# Fitting an antibody to the helices of a plasmid stabilisation protein

A tyrosine near the start of a helix offers an antibody both an aromatic face and a hydrogen-bonding hydroxyl. It belongs to our target, a plasmid stabilisation system protein from Cardiobacterium.

Target sequence: MYRIRWRNLATAALEDIAAYIAEDNYYAAMRMVGKIRSATDNMIAFMPWMFPADDNRPDLRICTLARPYLIYYRILEDEYTVEIIDIIHAARGSKR

Starting antibody Fv: VH: QVQLVQSGAEVKKPGSSVKVSCKASGYTYTVYVAHWVRQAPGQGLEWMGWIFLVTGKAQYNEKFKGRVTITADKSTSTAYMELSSLRSEDTAVYYCARDYDGYLYWGQGTTVTVSS VL: DIQMTQSPSSLSASVGDRVTITCKASQNIDDVVAWYQQKPGKAPKSLISSASTLQSGVPSRFSGSGSGTDFTLTISSLQPEDFATYFCQQLLKVPFTFGQGTKVEIK

A model of the two together, with the target as the first chain:
């Protein structure tokens, strides 16, 4: 399984998502964080090639297992590492 | 497996400040929310504030009227709570608690005694 | 601020008893409530989140219920290790206030 490395931008995005949801419900925020981390740790780390490349950023792949959030990552094959680049709400991430 | 270690007990004079540290170990990566909670002798628990460790965004209990400052150092996985203009009623055990996937992990507590 | 009122403030019970502790919020907080156990000289330990979700590693004799303003922690068969003070906490709005605590003594 691949190592998971979080870029500071992605970790900050995850914290901002949690802060936003926690304005309404602390436990809902923590559940969403857990869903996003489960997608990275239990799916992307094992099968990083299963998710499609982004049309606008073809060097990035998009995991959709934590709706409404899109997990942008890249595969560093030489390092056997997946790098989590950003997490974007689907409504704000669509540019097509 | 997350282990939280807080700094040692402190004795302070009224009007001074105290800064308590809370270091986490035994984790590889995660989003940490750190809470600070205090408990005066024979009293209940009082929430002081919380922080997101990477962004440094914090919220406070207004009871402390800007006397509390919560900060974090991601590189050492350490959260800090500083309480200024200490009064005798600030004598308490100060706890940090970190949330990981909906589970809270508590530090051992730091006794702060404010006396003249 | 949202106030959390626990009852009773203390109780004595025998091993094997069913113990019920209640917590009332000053306004609707849906299910955004936690329960904690604190033994003398120790940090609190999480028992329940979201009013009814049992934390991993907590014995199944502990349960939580309630929604809105009225919440209950129940110990179905009290054990000697359950001697402690129990707290509820609301996590809907900052400041995330605690109840005053309920001391459970074992005879």
């Amino acid at each position: 399984m691949y190592r998971i490395r979080w870029r500071n931008l992605a970790t900050a995005a995850l914290e901002d998502i949690a802060a936003y949801i926690a304005e309404d419900n602390y436990y809902a925020a923590m559940r969403m964080v857990g869903k996003i981390r489960s997608a990275t740790d239990n799916m992307i780390a094992f099968m990083p090639w299963m998710f499609p490349a982004d049309d606008n950023r073809p060097d990035l792949r998009i995991c959709t297992l934590a709706r409404p959030y899109l997990i942008y990552y890249r595969i560093l094959e030489d390092e056997y590492t997946v790098e989590i680049i950003d997490i974007i709400h689907a409504a704000r991430g669509s540019k097509r | 497996q997350v282990q939280l270690v807080q700094s040692g007990a402190e004795v302070k004079k009224p009007g001074s400040s105290v800064k308590v540290s809370c270091k986490a170990s035994g984790y590889t990566y995660t989003v940490y929310v750190a809470h600070w909670v205090r408990q005066a002798p024979g009293q209940g628990l009082e929430w002081m504030g919380w922080i997101f460790l990477v962004t440094g965004k914090a919220q406070y209990n207004e009871k402390f009227k800007g006397r509390v400052t919560i900060t974090a150092d991601k590189s050492t996985s350490t959260a800090y709570m500083e309480l200024s203009s200490l009064r005798s009623e600030d004598t308490a055990v100060y706890y940090c608690a970190r949330d990981y996937d909906g589970y809270l992990y508590w530090g051992q507590g730091t006794t702060v005694t404010v006396s003249s | 601020d949202i106030q959390m009122t626990q009852s009773p403030s203390s109780l004595s019970a025998s091993v094997g008893d069913r113990v019920t502790i209640t917590c009332k919020a000053s306004q609707n907080i849906d299910d955004v409530v936690a329960w904690y156990q604190q033994k003398p000289g120790k940090a609190p330990k999480s028992l329940i989140s979201s009013a009814s979700t049992l934390q991993s590693g907590v014995p199944s004799r502990f349960s939580g219920s309630g929604s809105g303003t009225d919440f209950t922690l129940t110990i179905s068969s009290l054990q000697p290790e359950d001697f402690a003070t129990y707290f509820c906490q609301q996590l809907l709005k900052v400041p995330f206030t605690f109840g005053q605590g309920t001391k459970v003594e074992i005879k």

All structures and binding outcomes here were computed, and none was measured. Antibody residues are labelled HC (heavy chain) or LC (light chain) and numbered sequentially along each chain; unlabelled residues are the target's.

That tyrosine, Y26, initially lay against HC H35, HC W50, HC D99 and LC L91. The light chain covered neighbouring Y27, while CDR-H2 gripped the helix around E15.

## The light chain at Y27

Round 1 tried LC D31N+V32D, and predicted affinity fell sharply. In CDR-L1, LC V32 had touched N25 and Y27; the aspartate kept only Y27, and LC N31 found no stable partner. A carboxylate may be costly to shield beside that ring.

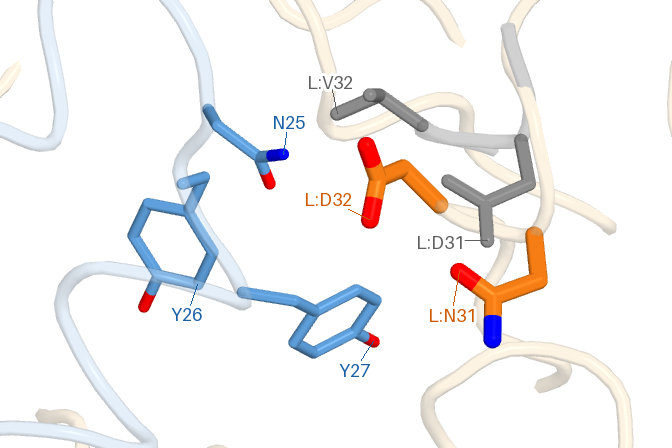
LC D31N+V32D near N25, Y26 and Y27, with old side chains gray, new ones orange and target residues blue. Only one of the repeated predictions is pictured each time, with dashes for its possible hydrogen bonds; the text counts only contacts that most of the models share.

In round 2, HC V54T+LC V32R scored far below the starting design. Both positions kept their contacts and added hydrogen bonds, to E15 and N25 respectively. Those bonds may not have repaid the cost of stripping water from polar groups.

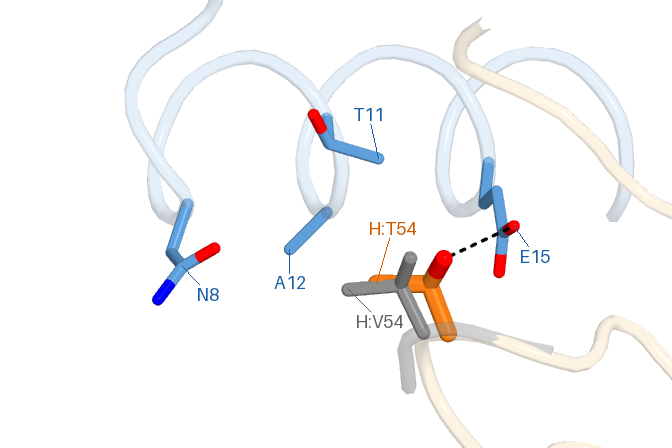
HC V54T beside N8, T11, A12 and E15.

HC V31Q+HC H35L+LC S50A, in round 3, was much less likely to bind, by the model. No reliable pose emerged, leaving the cause uncertain. The mutations did remove side chains that had hydrogen-bonded to Y26 (HC H35) and R31 (LC S50).

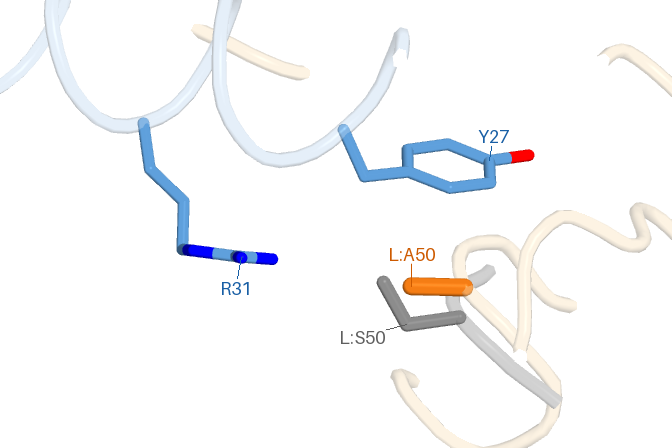
LC S50A near Y27 and R31, with the variant overlaid on the earlier pose.

## CDR-H1 and CDR-H2 along the helices

Round 4 introduced HC T30P+Y32Q, and predicted affinity increased. HC T30 had only grazed R37, whereas proline nestled against W6, L14 and R37, a plausible home for a rigid nonpolar ring. HC Q32, like the tyrosine it replaced, merely brushed E15, and HC Y29 gained contact with V33. Both mutations were carried forward.

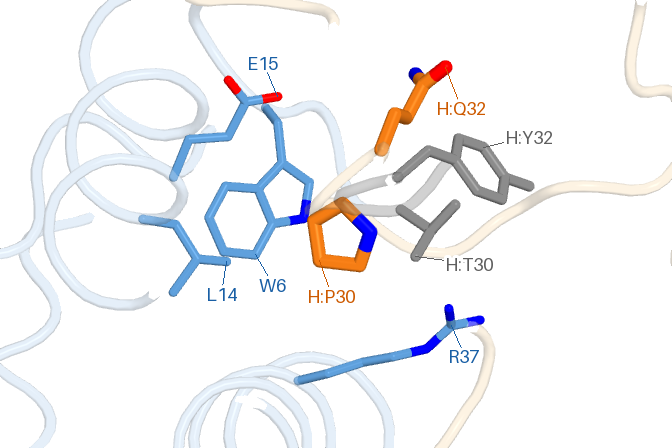
HC T30P+Y32Q with W6, L14, E15 and R37.

With HC V31K+V54H, round 5 ranked far worse than the best design so far. HC V31 had fitted against L14, E15 and V33, but lysine only skimmed E15, and HC P30 lost L14. The hydrophobic patch probably suited valine better. HC H54 kept its predecessor's contacts and added N8.

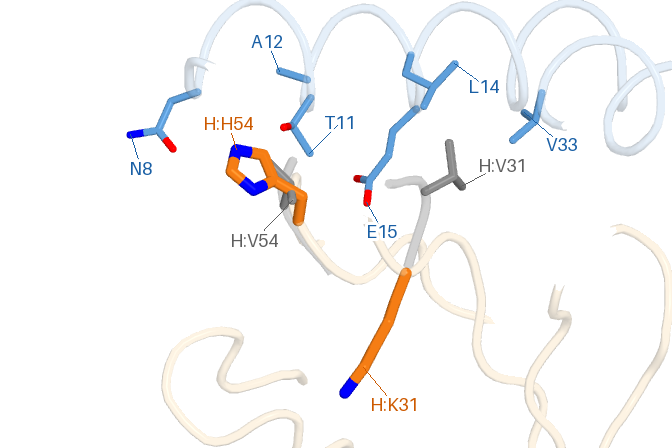
HC V31K+V54H among N8, T11, A12, L14, E15 and V33.

Round 6, HC Y29L+T55I, ranked better and became the best design so far. Leucine held R37 but released V33. Isoleucine gave up threonine's side-chain hydrogen bond to E15, kept the backbone one and extended its packing to D16, suggesting that nonpolar bulk could replace the hydroxyl. HC K57 switched its salt bridge from D16 to E23.

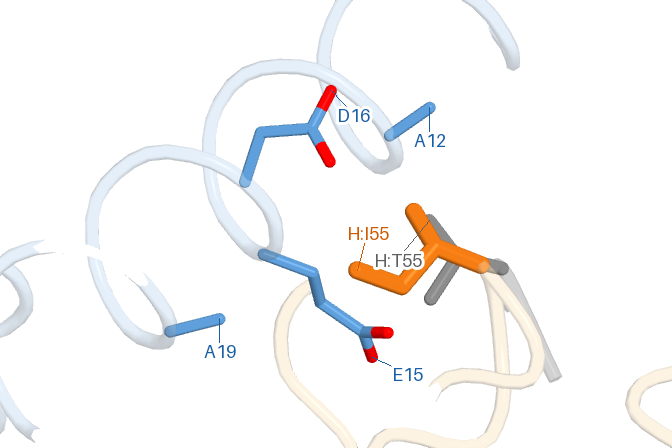
HC T55I beside A12, E15, D16 and A19.

Predicted affinity dropped steeply with HC V31P+D99T in round 7. Proline retained L14 and V33 but lost E15. In CDR-H3, the shorter-reaching threonine barely met Y26, surrendering the aspartate's hydrogen bond and its contact with M30. The salt bridge from HC D101 to R37 also broke.

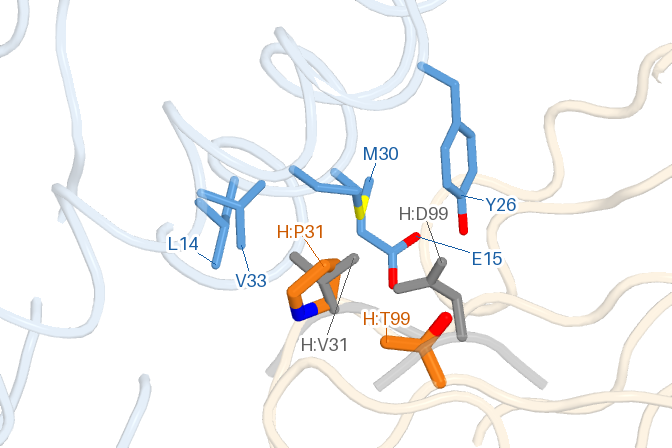
HC V31P+D99T with L14, E15, Y26, M30 and V33.

Round 8 paired HC V31D+LC S50Y and scored far below the best design so far. The aspartate sat against L14 and V33, likely a poor setting for a charge, and lost E15. LC Y50 added contact with R31, but the bonds from HC Q32 to E15 and HC D101 to R37 disappeared.

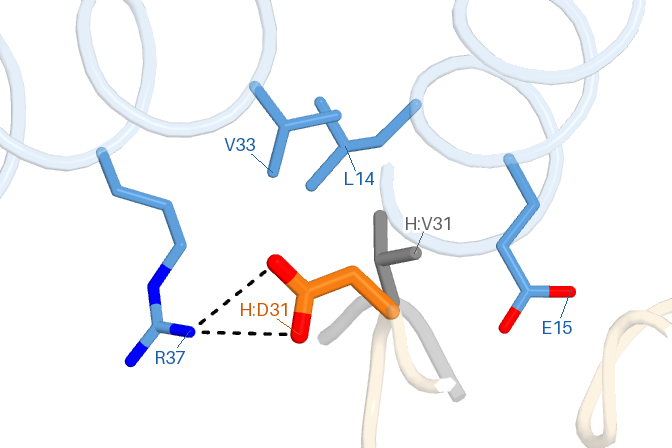
HC V31D near L14, E15, V33 and R37.

The model judged round 9, HC V54P+HC K57Y+LC S50R, much less likely to bind. It found no dependable pose, so explanations are tentative. Proline lacks the backbone NH with which HC V54 probably bonded to E15, and tyrosine cannot replace lysine's salt bridge to E23.

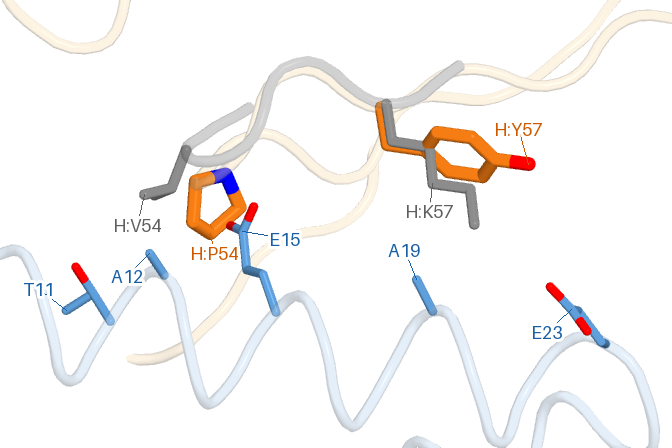
HC V54P+K57Y near T11, A12, E15, A19 and E23, with the variant overlaid on the earlier pose.

## Around Y26, M30 and the alanine patch

HC G102R+LC S49R ranked far worse in round 10. Neither arginine gained a partner: HC R102 only brushed M30, and framework residue LC R49 touched Y27 as serine had. HC D101 lost R37, perhaps disturbed by the new positive charge next door.

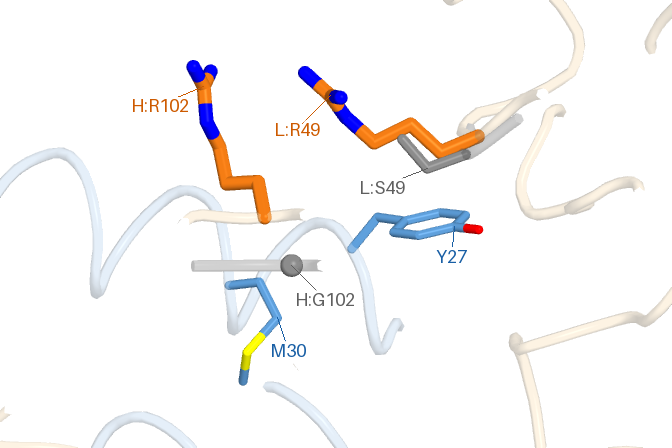
HC G102R+LC S49R beside Y27 and M30.

Round 11 brought HC F52N+LC A34G and a large decrease in predicted affinity, with no trustworthy pose. HC F52 had covered E15, A18 and A19, a flat surface that a small polar asparagine would probably cover poorly. LC A34 had scarcely reached Y27.

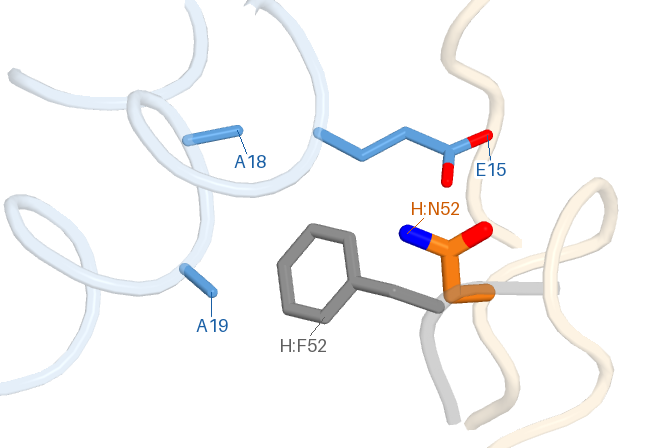
HC F52N facing E15, A18 and A19.

In round 12, HC L29H+HC G102P+LC A34L scored far below the best design so far. Histidine added a hydrogen bond to R37 and leucine packed against Y27, while proline made no lasting contact. However, HC H35 lost its bond to Y26, and HC D99 stopped packing against Y26 and M30. These central losses may have outweighed the gains.

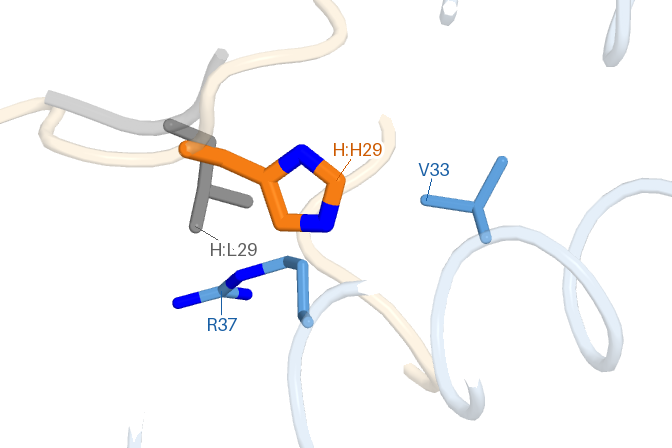
HC L29H near V33 and R37.

HC F52L+K57L lowered predicted affinity greatly in round 13. HC L52 no longer covered A18, and HC L57 exchanged the E23 salt bridge for a glancing contact with A19. Two CDR-H3 contacts also went. Hydrophobicity alone apparently could not replace a broad ring and a paired charge.

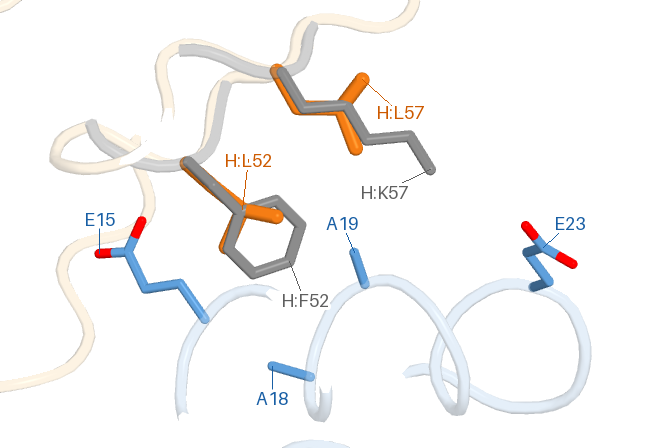
HC F52L+K57L with E15, A18, A19 and E23.

## The W6 patch and the tyrosine pair

Round 14, HC P30T+L104D, ranked far worse. Restoring threonine kept R37 but abandoned W6 and L14, consistent with proline fitting that patch. HC D104 also lost leucine's faint contact with Y26, so either mutation could have been responsible.

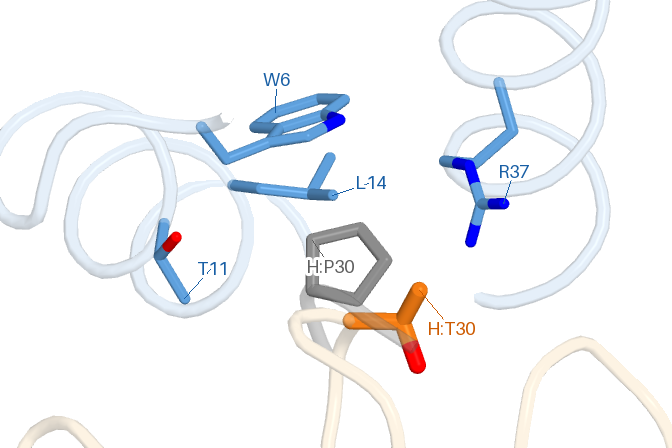
HC P30T near W6, T11, L14 and R37.

For round 15, LC V32A+S49T+F96L raised predicted affinity, and all three were kept. LC A32 still met Y27, LC L96 still met Y26, and LC T49 left the interface. Elsewhere, LC D31 gained a hydrogen bond to Y27, HC V33 reached M30 and HC F52 reached A22, although HC D99 and LC L91 stopped packing on Y26. Smaller side chains at LC 32 and LC 96 may have let the antibody settle differently.

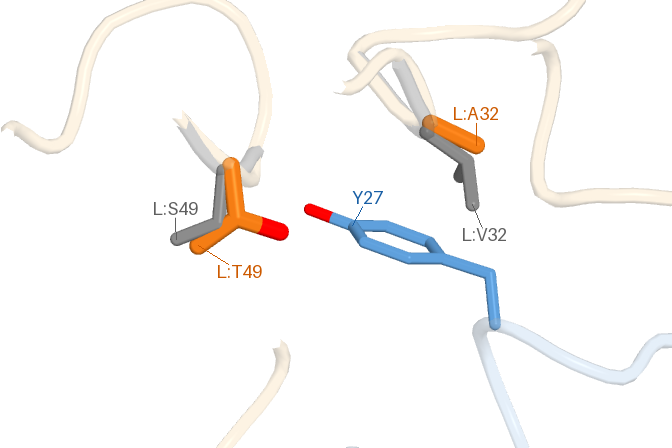
LC V32A+S49T beside Y27, with the previous antibody overlaid on the new pose.

Round 16 tested HC L29Y+P30T+V54I, which scored below the best design so far. Tyrosine lost R37, threonine lost L14, and isoleucine merely reproduced valine's contacts. LC D31 traded its Y27 bond for a salt bridge to R31. Looser CDR-H1 packing may explain the decline.

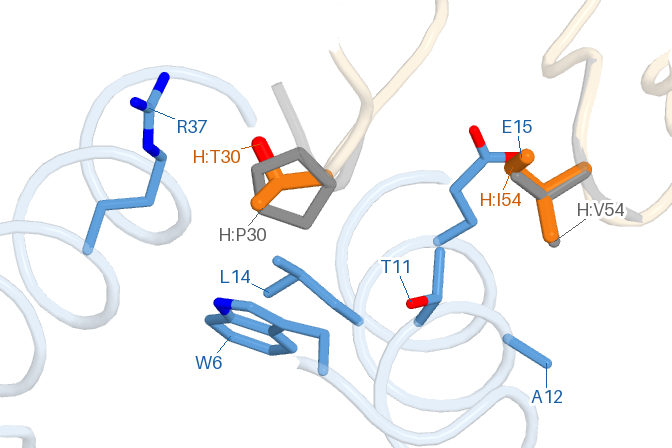
HC P30T+V54I with W6, T11, A12, L14, E15 and R37.

## The whole interface

The round 15 design was the overall best, with a confidently modelled interface and a far better ranking than the start. It carried HC Y29L+T30P+Y32Q+T55I and LC V32A+S49T+F96L.

Final antibody Fv: VH: QVQLVQSGAEVKKPGSSVKVSCKASGYTLPVQVAHWVRQAPGQGLEWMGWIFLVIGKAQYNEKFKGRVTITADKSTSTAYMELSSLRSEDTAVYYCARDYDGYLYWGQGTTVTVSS VL: DIQMTQSPSSLSASVGDRVTITCKASQNIDDAVAWYQQKPGKAPKSLITSASTLQSGVPSRFSGSGSGTDFTLTISSLQPEDFATYFCQQLLKVPLTFGQGTKVEIK

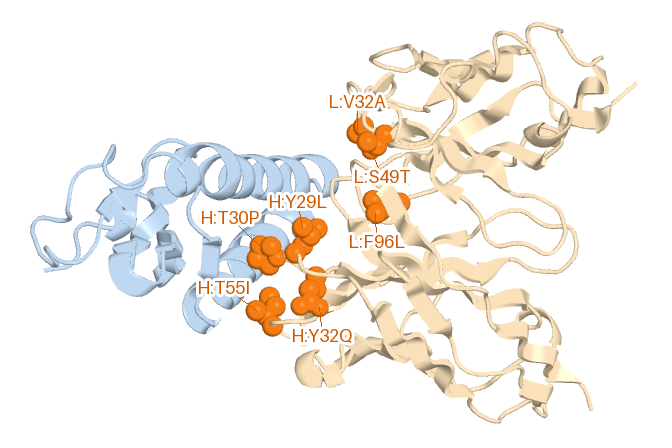
The final complex, with the target pale blue, the antibody pale orange and side chains differing from the start as orange spheres.

Because mutations always came in groups, preferences at single positions remain inferences. The predictions favored compact nonpolar side chains over W6, L14 and V33, namely HC P30 and HC V31, with HC L29 against R37. Around E15, they favored backbone hydrogen bonds from HC 53 to HC 55, with valine at HC 54, isoleucine at HC 55 and the ring of HC F52 over the alanines.

At the tyrosines, they favored HC H35 and HC D99 bonding to Y26, flanked by HC W50 and LC L96, and small side chains at LC 32 and LC 50 against Y27. Charges fared well in the model when paired, as with HC K57 at E23 and HC D101 at R37. The predictions argued against charge at HC 31 or LC 32, against replacing HC F52 or HC V54, and against gaining peripheral contacts at the expense of the hydrogen bonds to Y26.